Interviewer: The target is an excisionase-family DNA-binding domain from Phocaeicola: MATKKLTLITPDMPITIPEHVEETYIRSAQVCKMFNISESQLKKLRADGTIPAYKLGKTYLYKPEEIIAELKKVIP

The starting minibinder has 69 residues: SEEDDEEDDLELIKLAAYLEKNYPKEFPAMQKNPDDESTVKILKKIAKEDEVLQSFKPVIEKVLADDDD

Predicted complex (target, then binder):
């Protein structure tokens, strides 16, 4: 059984988790702004499976409600 | 300009929501093979048959041509 591990997020760059969002899908720049993470952090979290993503062609989209739920599981 | 980028993002967001709701079989298939010609063929096929998707054609063409990463 493979163990999933959150990519390290340093104390110098704390993640912000909004309590409520009305948007169904958002783009990478919106994720970074909304959750206060860098594009590099988003790419790592997407790659390790922490942040679920949806693709249309080569473009990524995200459901903010899913990101909130996943981040609350791994960040106390 | 940043305003132009925001409008493209809004149209992409609407497209994704529409595809998920109205094409529940095709949208998950795009997630499994996001980088190849099957996604292009699915989008082009749907766009020919769905008048709503024809209004999204400029965004669909940009998505298929652009390299987001």
């Amino acid at each position: 059984m493979a163990t999933k591990k959150l990519t390290l997020i340093t104390p110098d760059m704390p993640i912000t988790i909004p309590e409520h969002v009305e948007e169904t899908y958002i783009r990478s720049a919106q994720v970074c702004k909304m959750f206060n993470i860098s594009e590099s952090q988003l790419k790592k979290l997407r790659a390790d499976g922490t942040i679920p993503a949806y693709k249309l062609g080569k473009t990524y989209l995200y459901k903010p409600e899913e990101i909130i739920a996943e981040l609350k599981k791994v960040i106390p | 300009s940043e305003e132009d980028d925001e409008e493209d993002d809004l149209e992409l967001i609407k497209l994704a929501a529409y595809l998920e709701k109205n094409y529940p079989k095709e949208f998950p298939a795009m997630q499994k093979n996001p980088d190849d010609e099957s996604t292009v063929k699915i989008l082009k096929k749907i766009a020919k048959e769905d008048e709503v998707l024809q209004s999204f054609k400029p965004v669909i063409e940009k998505v298929l041509a652009d390299d987001d990463d």

Where do they meet?

Designer: Binder helix 1 lies across target Y25, I26 and R27, with salt bridges from D9 to target R27 and from E20 to target K63. Binder L15, L19, F27 and V63 gather around target L56, while Q31 meets the target strand at Y54 and K55. The acidic tail reaches target K58 and R46. All structures and binding outcomes here are computed predictions, not measurements.

Interviewer: Would the first trial, L15W+E20F, be a step backward?

Designer: Yes, predicted binding worsens. L15 rested against target L56, and E20 made polar contacts with target Y25 and K63. The variant cannot be placed reliably, so neither substitution can be singled out. The starting design remains the incumbent, our best so far.

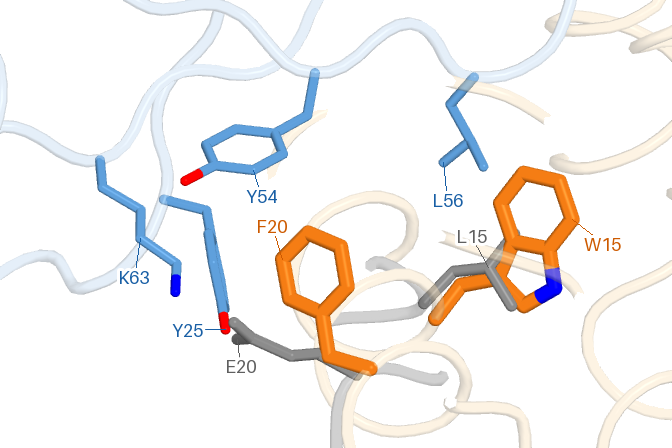
L15W+E20F near target Y25, Y54, L56 and K63, with old side chains gray, new ones orange and target residues blue. Throughout, dashed lines are the polar contacts of just the one model drawn; the text goes by what most predictions agree on, which may be fewer bonds.

Interviewer: After V63T, does binding go down?

Designer: No, it is predicted to stay level, so the incumbent stays. Packing against target L56 gives way to a backbone hydrogen bond with target K58, perhaps an even trade.

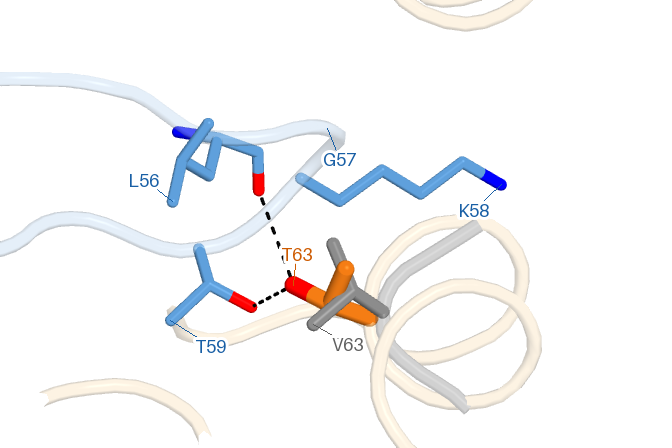
V63T beside target L56, G57, K58 and T59.

Interviewer: Would I13Y+F27Y bind any differently from the incumbent?

Designer: No, predicted binding is essentially the same, and neither is kept. Y13 adds hydrogen bonds to target Q30 and the R27 backbone. Y27 hydrogen-bonds to target Y25 but leaves L56, and binder A16 loses target L61. Gains and losses may cancel.

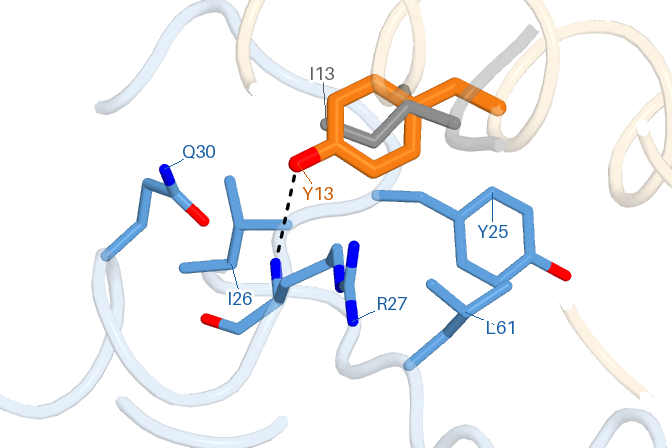
I13Y among target Y25, I26, R27, Q30 and L61.

Interviewer: Would L12Q+A29M bind more weakly or more strongly?

Designer: More strongly, by prediction, making it the incumbent. Q12 keeps leucine's contact with target R27 and adds a hydrogen bond, as an amide can. M29 makes no lasting target contact, so Q12 looks relevant, though the pair is never separated. Binder D68 also gains a hydrogen bond to the target Y60 backbone, while some packing on target Y25 and L56 disappears.

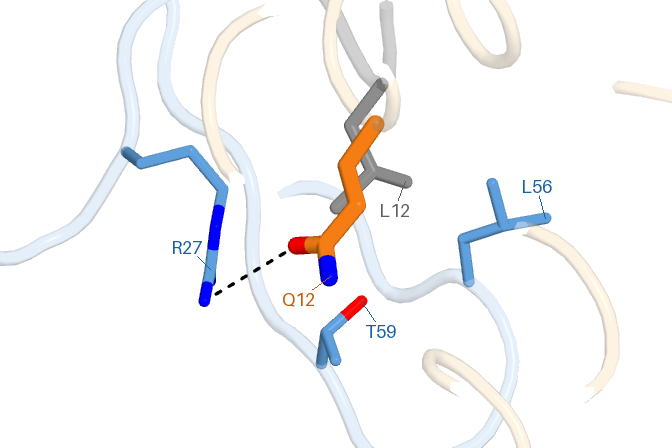
L12Q with target R27, L56 and T59.

Interviewer: Does D9T+F27M hurt binding?

Designer: Yes, it is predicted to hurt badly. D9 paired with target R27 and hydrogen-bonded to Q30, while F27 only grazed target Y25 and Y54. No dependable arrangement emerges for the variant, so lost charge pairing is just one possible cause.

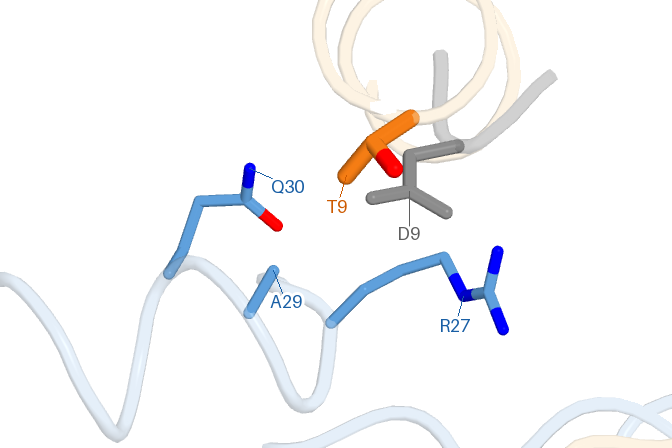
D9T near target R27, A29 and Q30.

Interviewer: Would D36T be a step backward?

Designer: No, a predicted step forward, and the new incumbent. In helix 3, D36 formed a salt bridge with target K58, which threonine hardly reaches. The contacts do not explain the gain.

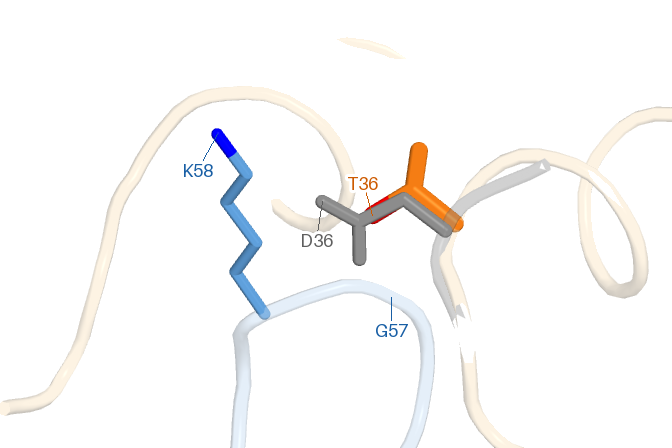
D36T beside target G57 and K58.

Interviewer: Does binding drop after M30L+T39S?

Designer: Yes, it is expected to drop sharply. Position 30 skims target K55 and L56 either way, and S39 loses only threonine's faint contact with target L56. Such small changes leave the loss unexplained.

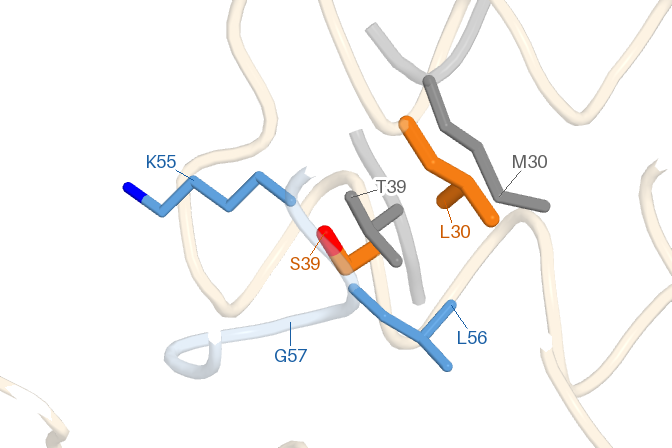
M30L+T39S near target K55, L56 and G57.

Interviewer: Would Q31K+T39S bind any differently?

Designer: Yes, far more weakly in the prediction. Q31 lay against target Y54 and hydrogen-bonded to the K55 backbone, and the variant has no trustworthy placement. Both trials containing T39S fare badly, but neither isolates it.

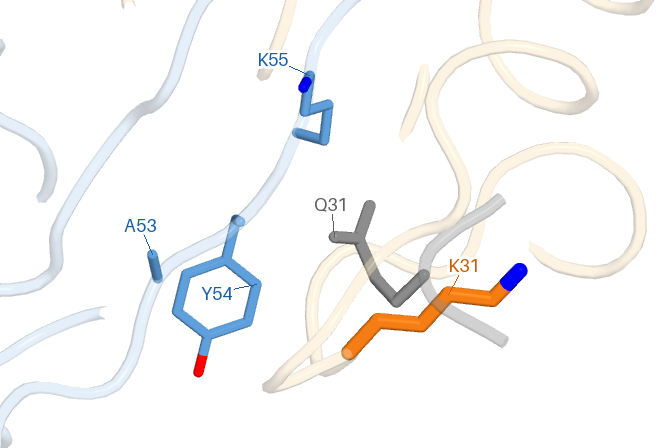
Q31K beside target A53, Y54 and K55.

Interviewer: Would D9T+P28E be weaker or stronger?

Designer: Much weaker, as modelled. T9 still touches target R27 but cannot form a salt bridge, and binder D68 slips off target T59. Position 28 has no persistent target contact either way. Both D9T trials suggest the charge matters, although replacing proline could also alter helix 2.

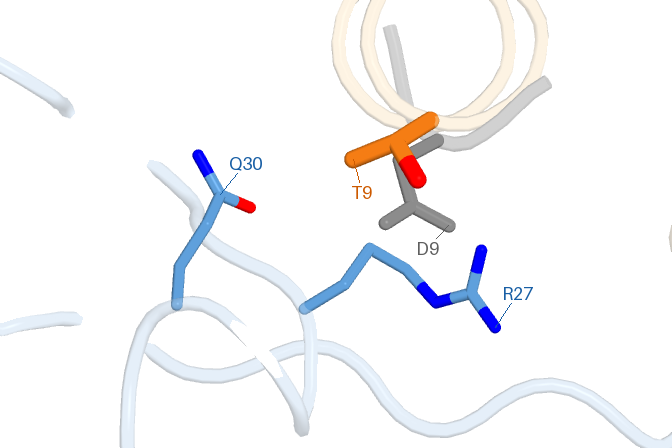
D9T with target R27 and Q30.

Interviewer: Does P34Y+V63Y hurt binding?

Designer: Yes, the predicted loss is large. Y34 gives up proline's contact with target K55. In the incumbent, V63 sits against target L56 and T59 with a backbone hydrogen bond to K58, whereas Y63 merely brushes T59. Binder D68 also loses its bonds to target R27 and K58. The rings may be too bulky here.

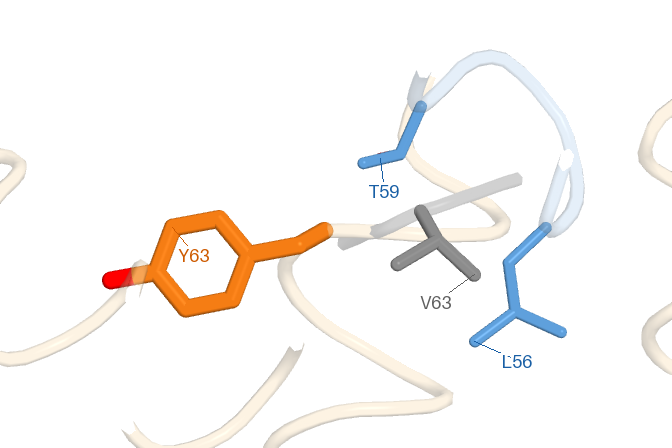
V63Y beside target L56 and T59.

Interviewer: Would I13V+V63I set the binder back?

Designer: Yes, predicted binding worsens greatly. I63 preserves valine's contacts, but V13 keeps only target Y25 and I26, losing R27 and L61. Position 13 may need isoleucine's reach, though binder D68 also loses target T59, and either substitution could be responsible.

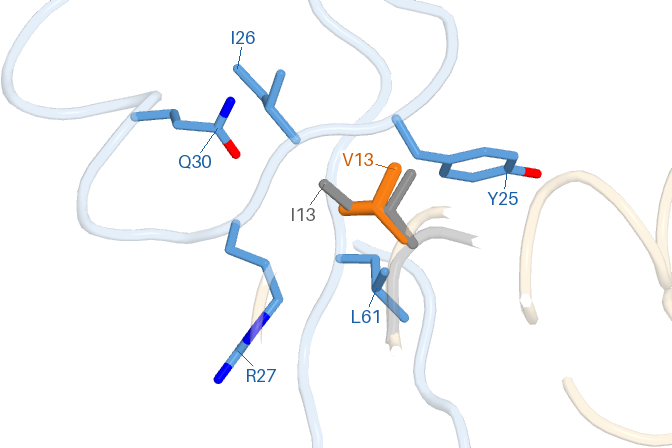
I13V among target Y25, I26, R27, Q30 and L61.

Interviewer: After F27Y+A65R, does binding go down?

Designer: No, it is predicted to rise, and this becomes the incumbent. Y27 retains the packing against target Y25 and Y54 and adds a hydrogen bond to Y25, which binder A16 touches again. Position 65 only grazes target K58, before and after. The hydroxyl plausibly helps, but F27Y brought no net gain alongside I13Y and is never tried alone.

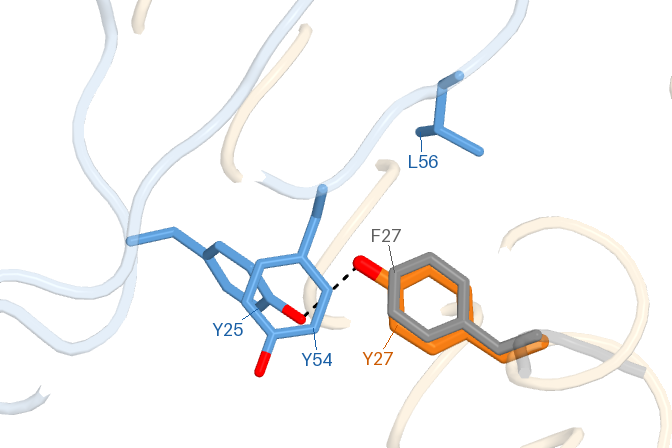
F27Y with target Y25, Y54 and L56.

Interviewer: Would Y27I+D68E bind differently from that incumbent?

Designer: Yes, computed binding is far weaker. I27 loses target Y25 and Y54, and binder Q31 lets go of the strand. D68 had a salt bridge to target R27, packing on T59 and hydrogen bonds to the K58 and Y60 backbones. E68 holds none of them, suggesting that length matters as well as charge.

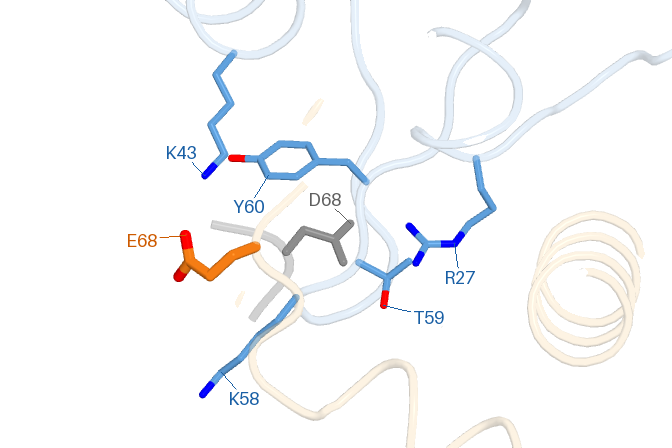
D68E near target R27, K43, K58, T59 and Y60.

Interviewer: Would Q31K alone be weaker or stronger?

Designer: Far weaker, the prediction says. Lysine still lies against target Y54 but loses the hydrogen bond to the K55 backbone. Binder Y27 shifts from target Y25 toward K55, L56 and G57, and binder L19 leaves target L56. The glutamine amide probably helps align helix 2.

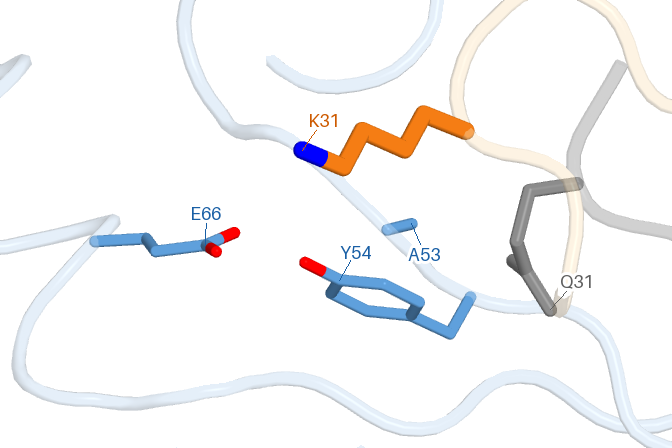
Q31K near target A53, Y54 and E66, with the old binder laid onto the new pose.

Interviewer: Does Y27M hurt binding?

Designer: Yes, severely, by prediction. Tyrosine spanned target Y25 and Y54, and methionine offers neither its ring nor its hydroxyl. That may be the reason, although the variant's position on the target is uncertain.

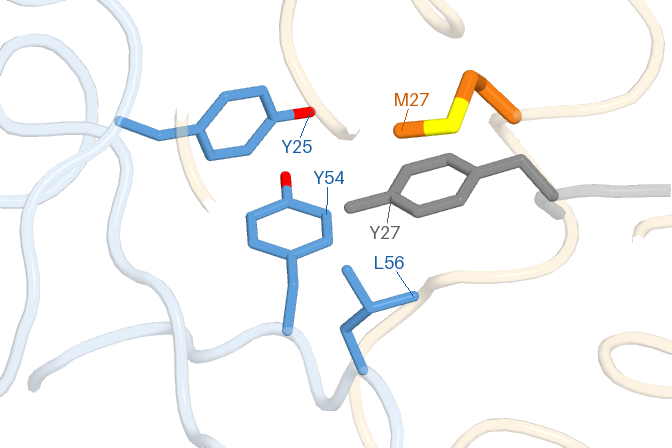
Y27M beside target Y25, Y54 and L56.

Interviewer: Would Y27M+Q31K together be a step backward?

Designer: Yes, a large predicted one. M27 has no stable target contact, and K31 trades the hydrogen bond to the target K55 backbone for a salt bridge with target E66. That new pairing does not appear to compensate.

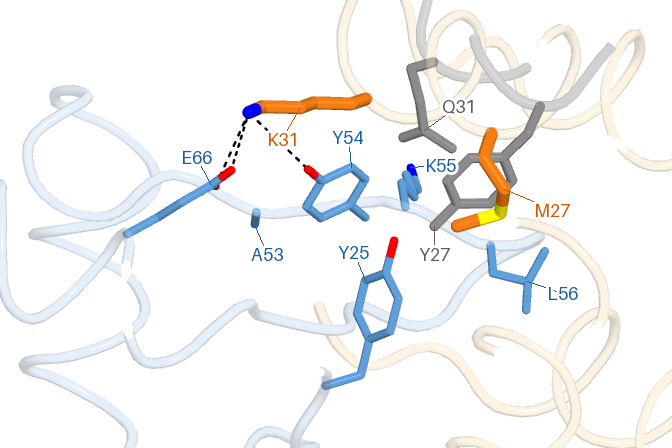
Y27M+Q31K among target Y25, A53, Y54, K55, L56 and E66.

Interviewer: Does binding fall after D67E?

Designer: Yes, it is expected to fall. Both acids lie against target K58, so the contacts offer no clear reason.

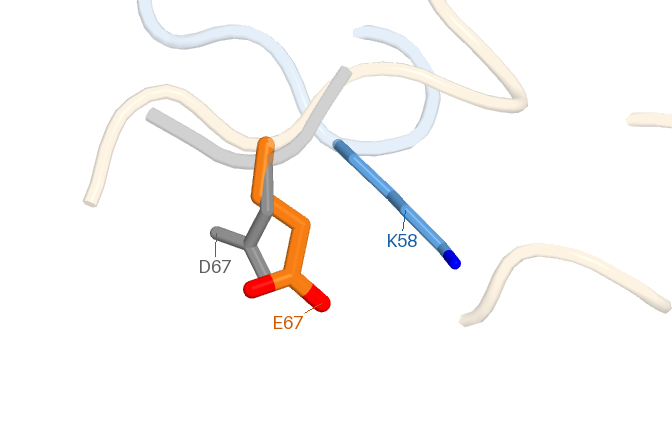
D67E beside target K58.

Interviewer: Which design is best overall?

Designer: The incumbent carrying L12Q+F27Y+A29M+D36T+A65R, which has a confidently modelled interface and is predicted to bind far better than the start.

Its sequence is: SEEDDEEDDLEQIKLAAYLEKNYPKEYPMMQKNPDTESTVKILKKIAKEDEVLQSFKPVIEKVLRDDDD

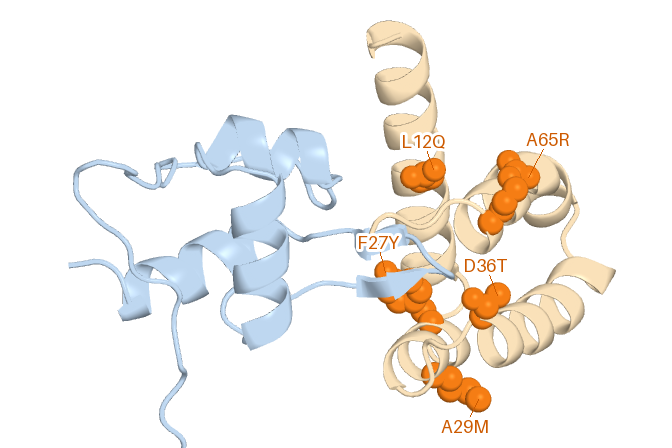
The final complex, with the target pale blue, the binder pale orange and side chains that differ from the start as orange spheres.

Interviewer: What does this target want from a binder?

Designer: The predictions favor hydrophobic packing edged with well-placed polar groups. Binder I13 and A16 cover the target patch around Y25, I26 and L61, while binder L15, L19 and V63 surround target L56. Target R27 suits aspartates at binder positions 9 and 68, with glutamine at 12. Binder E20 and D69 supply acids for target K63 and R46.

Single substitutions give the clearest preferences: tyrosine over methionine at 27, against target Y25 and Y54, and glutamine over lysine at 31, for the target K55 backbone. They also favor threonine at 36 and aspartate at 67, for unclear reasons.

Paired substitutions argue more tentatively against shortening I13, neutralizing D9, lengthening D68, changing T39 to serine, or putting large aromatics at 15, 20, 34 and 63. Avoid judging by salt bridges alone: predicted binding improves when position 36 loses one and is far worse in a variant where position 31 gains one.